How does a small protein grip a surface where exposed hydrophobic side chains lie among acidic groups and backbone atoms that water already satisfies? That is the problem posed by this site on a CheW-like domain-containing protein from a Gammaproteobacteria bacterium.

Target: MTDHSDELPLDGFLRVNALLLPVATTPLLVPMSAIAEIVSDDISITPFEAKDERFYGWIRWRNQTLPLLSFEGLSGTTQLPFTAASHIVILNAIGDASKSSFYGLVLQGFPRRIDIANSGGTRPIEKQKDVPGVLYNAELGAELVRIPDFEFLEMLIAEAPAPNDD

Starting minibinder: MVRTLILTRSGEVELEMTEEEYREVLRLVEEVKRKPKSKKPGVTAFLEFIDENGKLLAVEAVRLPVPSAEGVPKFAKRAKEKLRSQ

Predicted starting complex, target first:
Amino acid sequence: MTDHSDELPLDGFLRVNALLLPVATTPLLVPMSAIAEIVSDDISITPFEAKDERFYGWIRWRNQTLPLLSFEGLSGTTQLPFTAASHIVILNAIGDASKSSFYGLVLQGFPRRIDIANSGGTRPIEKQKDVPGVLYNAELGAELVRIPDFEFLEMLIAEAPAPNDD
Amino acid sequence: MVRTLILTRSGEVELEMTEEEYREVLRLVEEVKRKPKSKKPGVTAFLEFIDENGKLLAVEAVRLPVPSAEGVPKFAKRAKEKLRSQ
């Protein structure tokens, strides 16, 4: 028998199954099921030979080479430098383009959880037609969030150059 | 009642469902994720489930086995029919 007060299953009941992923302007609302890993170890980034602001390059993850996306670089903004404050999340390909398809995304801070008590509901404000990687802007309580266009992101990773000799 | 918003590149679809139907839809979403990948066309959807008070219950991102966003209400209807046949 253990004291369960520190294990509080109530936190699981009070939380939405999603994280807010910080990017430069407005955090992305991402279901937990789309997240393969929040990377805690240092990962070396191998830049592409040809500059492409949409990508930092390739990374090695669990015996795979993955493209690493710059969300800021998608919208025509110069990608932000990768620093000690940067984080990497590995996302699952949702659209089933490939059963082995994963990709990385650089974050500008650590992912945040969402409390149900503070959520207030998510209401799409406007479908985004002209912002790459964004499906909708939405309100989560008083906070503006963005719903990612996973289909766009997954099609974009198919455009990344193949690593040398796979 | 649970409001379900289905967001796709083609637009937004809103449905209302009972709590029983909501629980079944969540189960079916998990089942779809575990099945072998289909070669048939699908729609990547972002799902929002909202309670009577406007609070967000859950979100999911899933590839639905429908050829277009217009087929999503029919897909949900078939899921309800499967519930009742049990």

Nothing here is measured: every structure and outcome comes from a computational model. Each mutant is built on, and compared with, the working design, the best one so far.

What does G11M, which adds a side chain to the binder's second strand, do?

Prediction: Modelled binding is weaker. Glycine only grazes target K127 and Y136, and methionine finds no lasting partner. The binder shifts and its F46 loses target L29, suggesting that the extra bulk is hard to accommodate.

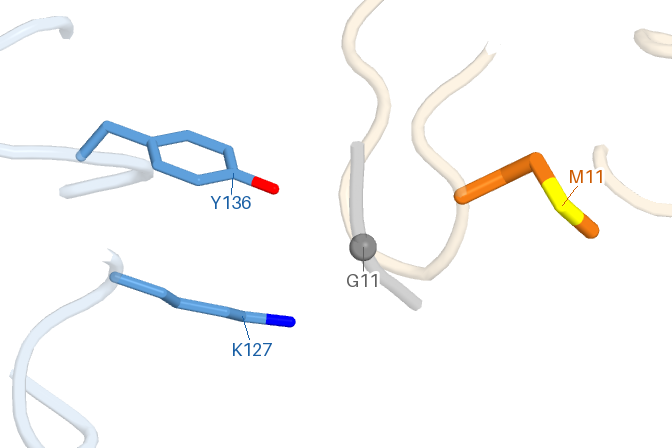
G11M near target K127 and Y136, with the old residue in gray, the new one in orange and target residues in blue. Throughout, dashed lines are the polar contacts of just the one model drawn; the description keeps to bonds found in a majority of the models.

How does K55H, in a binder loop, fare?

Prediction: Computed binding is about the same, so lysine stays. Its hydrogen bond to the backbone of target A117 gives way to histidine resting against target I116, apparently an even trade.

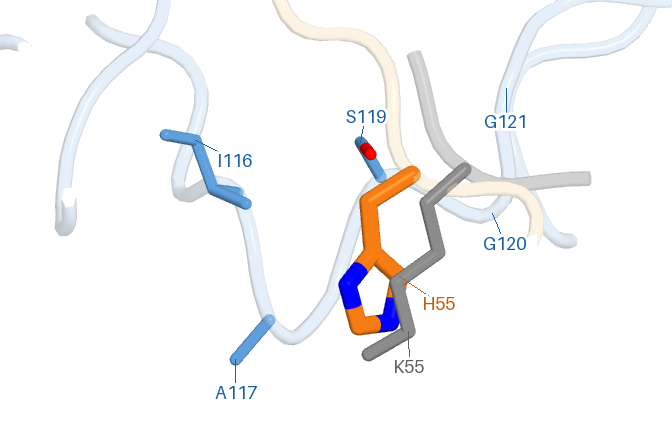
K55H beside target I116, A117 and S119.

What happens with F46R in the binder's third strand?

Prediction: By the model, this mutant is far less likely to bind. Phenylalanine nestles among target L29, P31, I147 and F150; with arginine, the binder cannot be placed reliably. Burying a charge in this hydrophobic patch is probably too costly.

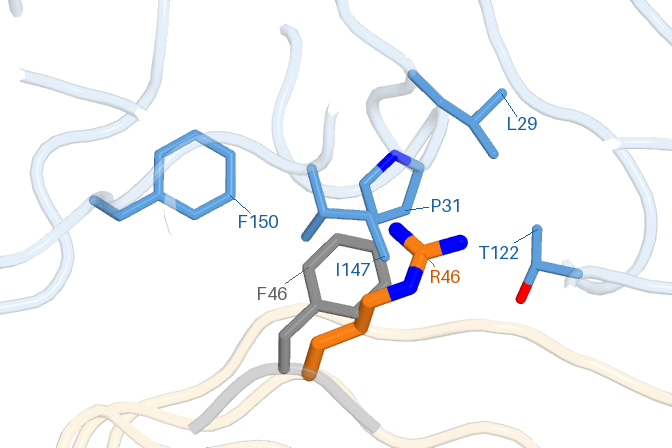
F46R with target L29, P31, I147 and F150.

What about L7V, a shorter side chain in the binder's first strand?

Prediction: Expected binding weakens. Leucine lies against target P124 and Y136, whereas valine meets L135 and Y136. Binder F46 also loses target L29, so the shorter reach may alter how the sheet sits.

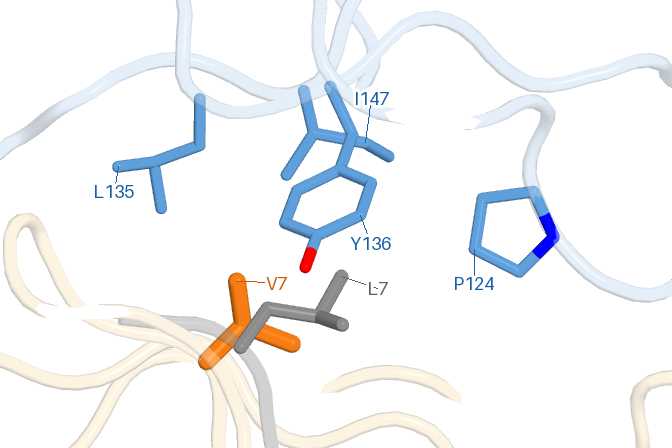
L7V among target P124, L135 and Y136.

What comes of R9S, in the loop after that strand?

Prediction: Binding is stronger in the model, and R9S joins the working design. Arginine touches target L135, D149 and E151, forming a salt bridge with D149. Serine keeps only the backbone hydrogen bond to target K127. Lost contacts do not explain a gain, though an exposed salt bridge may not repay the cost of immobilizing arginine.

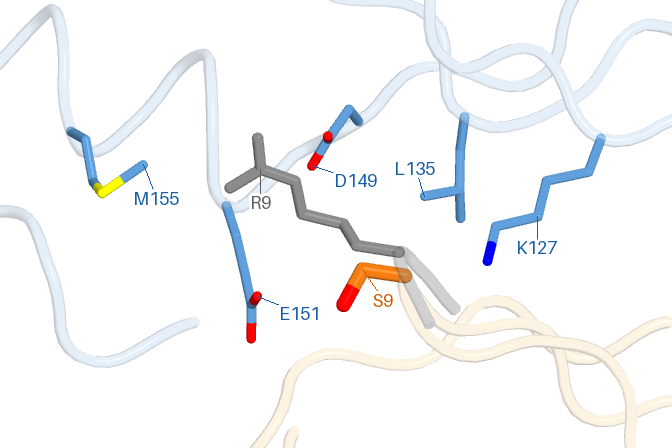
R9S with target K127, L135, D149 and E151.

How does the binder's first strand take L5N?

Prediction: Computed binding is much weaker. Leucine only brushes target I125, and asparagine only brushes P124, but binder G11 and E12 lose their backbone hydrogen bonds to target Y136. Leucine may support the hairpin that presents them, a job less suited to polar asparagine.

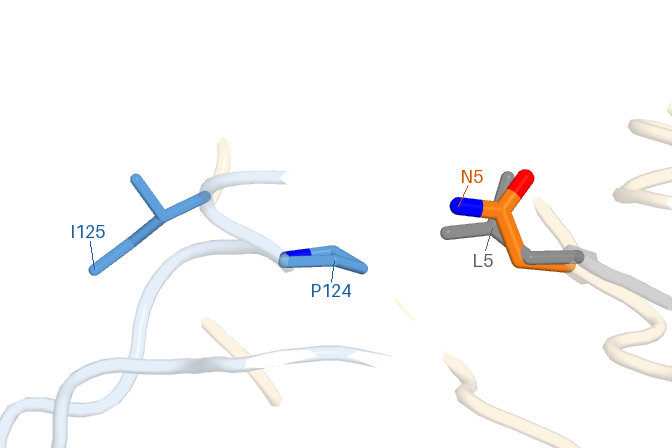
L5N near target P124 and I125.

Does L56I, which moves a side-chain branch in a binder loop, matter?

Prediction: The model makes this mutant less likely to bind. Leucine contacts target V16 and L140; isoleucine instead meets I116 and G121, pairing its backbone with that of I116. The new hydrogen bond seemingly cannot replace the original hydrophobic fit.

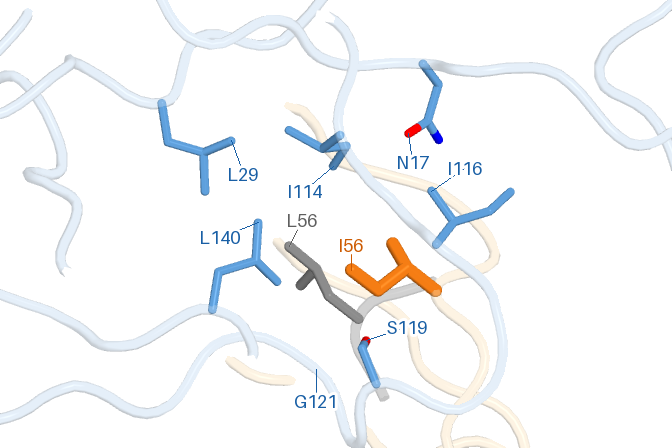
L56I with target I116, G121 and L140.

What does R23L do in the binder's first helix?

Prediction: Modelled binding is weaker. Neither residue holds a contact with the target, yet the backbone bonds from binder G11 and E12 to target Y136 disappear. The effect looks indirect, and its cause is unclear.

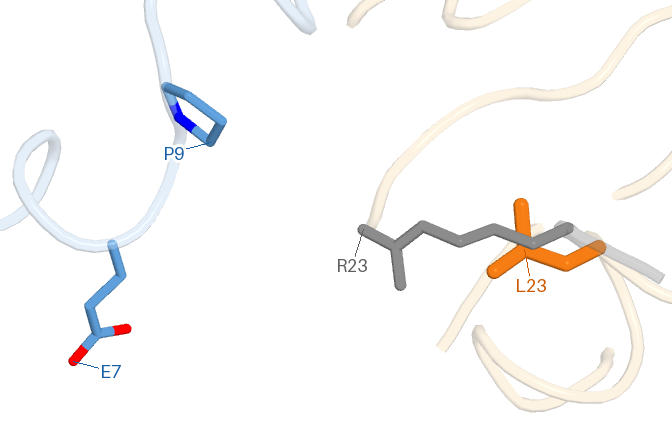
R23L with target E7 and P9.

And L7I, back in the binder's first strand?

Prediction: Binding becomes far less likely, by the model. Isoleucine keeps leucine's contact with target Y136 and adds L135, but binder G11 and E12 lose their backbone bonds to Y136. Like valine, it branches next to the backbone, a shape that may fit poorly here.

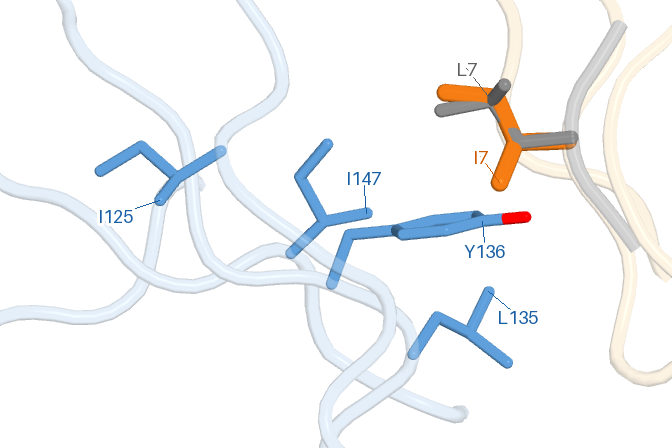
L7I beside target L135 and Y136.

What follows from R84K, which keeps the charge in the binder's second helix?

Prediction: Expected binding is weaker. Neither side chain steadily engages the target. Binder K55 loses its bond to target A117 while other contacts form, leaving no clear explanation.

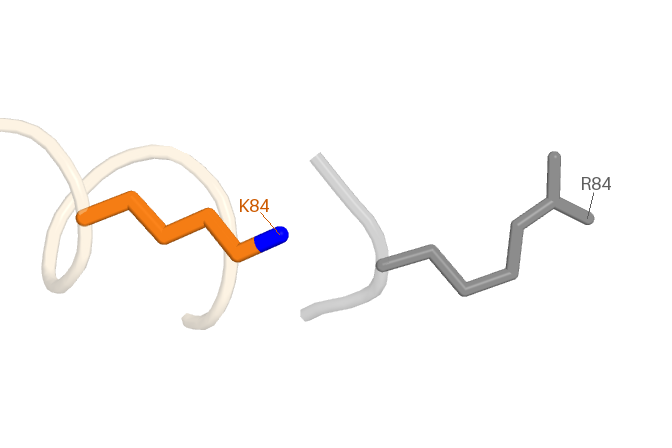
R84K, with the old binder laid onto the new pose and no target residue near enough to draw.

How does E48M, removing a charge from the binder's third strand, turn out?

Prediction: The model favors stronger binding, and E48M is carried forward with R9S. Glutamate skims target I125 and I147; methionine skims L29, T122 and I147. With such light contact, the benefit may come from taking an acid out of largely nonpolar surroundings.

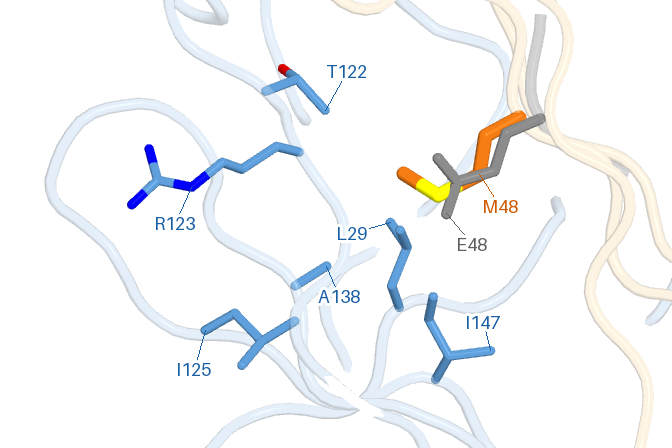
E48M near target L29, T122, I125 and I147.

What if T44Y puts an aromatic ring on the same strand?

Prediction: Computed binding holds level, and threonine stays. Threonine contacts target I94 and E151. Tyrosine adds target G95, F150 and E154, with hydrogen bonds to E154 and the backbone of D96 and A97. Binder G11 loses its bond to target Y136, perhaps offsetting these gains.

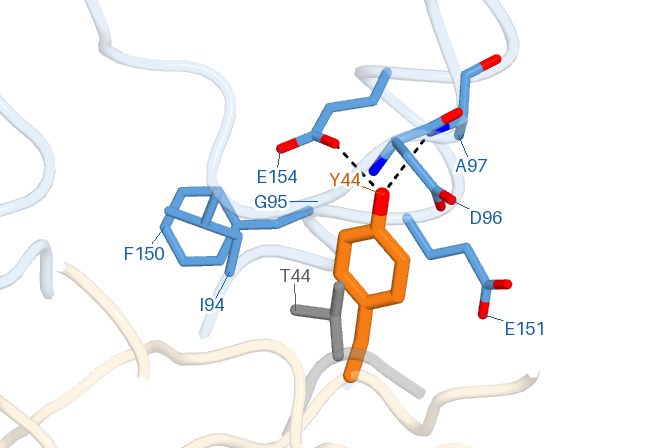
T44Y among target I94, G95, D96, A97, F150, E151 and E154.

What is the effect of V62I in the binder's fourth strand?

Prediction: Modelled binding is essentially unchanged, so the change is not kept. Both side chains scarcely reach target I94, which probably leaves the added carbon little to do.

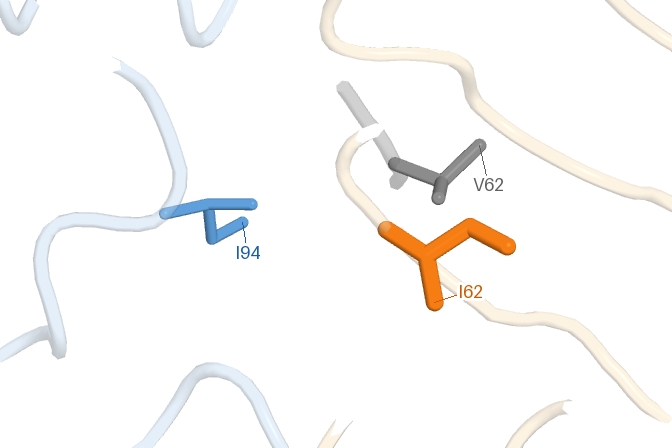
V62I beside target I94.

How does L7W, a large ring in the binder's first strand, compare?

Prediction: Binding is computed to be weaker. Tryptophan extends leucine's contact with target Y136 to P124 and I147. Binder G11 and E12 lose their backbone bonds to Y136, although E12 gains a side-chain bond to it. Shape seems to matter more here than area covered.

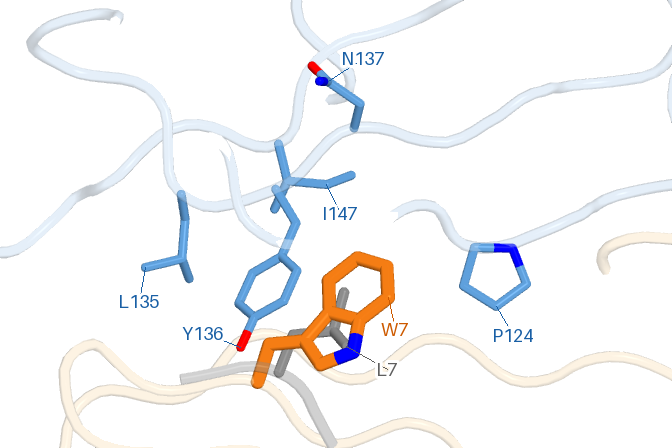
L7W with target P124, Y136 and I147.

What does K55V do to its binder loop?

Prediction: The mutant is about as likely to bind, by the model, and lysine remains. In this working design lysine leans on target S119, while valine leans on I116. As with histidine, the loop appears to accept a different partner.

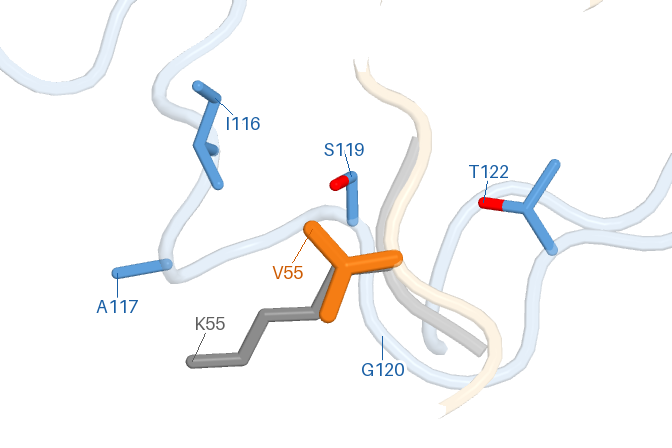
K55V near target I116 and S119.

The best design is R9S+E48M, with a confidently modelled interface and stronger predicted binding than the start.

Final sequence: MVRTLILTSSGEVELEMTEEEYREVLRLVEEVKRKPKSKKPGVTAFLMFIDENGKLLAVEAVRLPVPSAEGVPKFAKRAKEKLRSQ

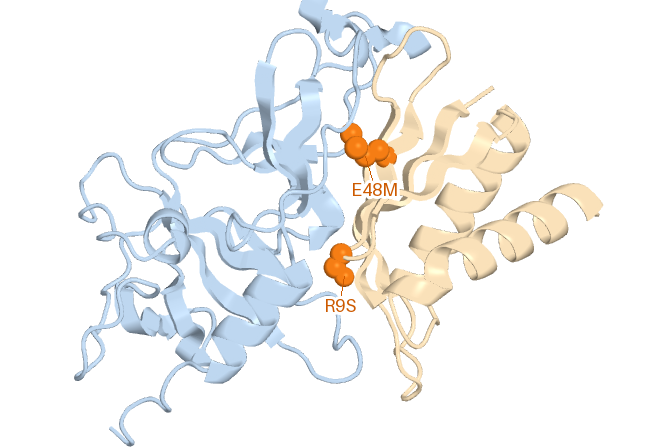
The final complex, with the target in pale blue, the binder in pale orange and binder S9 and M48 as orange spheres.

The predictions favor a hydrophobic core to the interface, with binder F46 on target L29, P31, I147 and F150, and methionine rather than glutamate nearby at binder position 48. They favor leucine at binder positions 5, 7 and 56, which in the final complex meet target P124, Y136 and V16 respectively. Around these, the binder's backbone supplies hydrogen bonds: S9 to target K127, G11 and E12 to target Y136, and G54 to target G121 and T122. Small serine suits position 9 better than arginine.

Binder positions 44, 55 and 62 tolerate the changes tried, without predicted gain. The model argues against arginine at 46, asparagine at 5, methionine at 11, valine, isoleucine or tryptophan at 7, and isoleucine at 56. It also prefers to keep binder R23 and R84, even though neither has a steady partner on the target.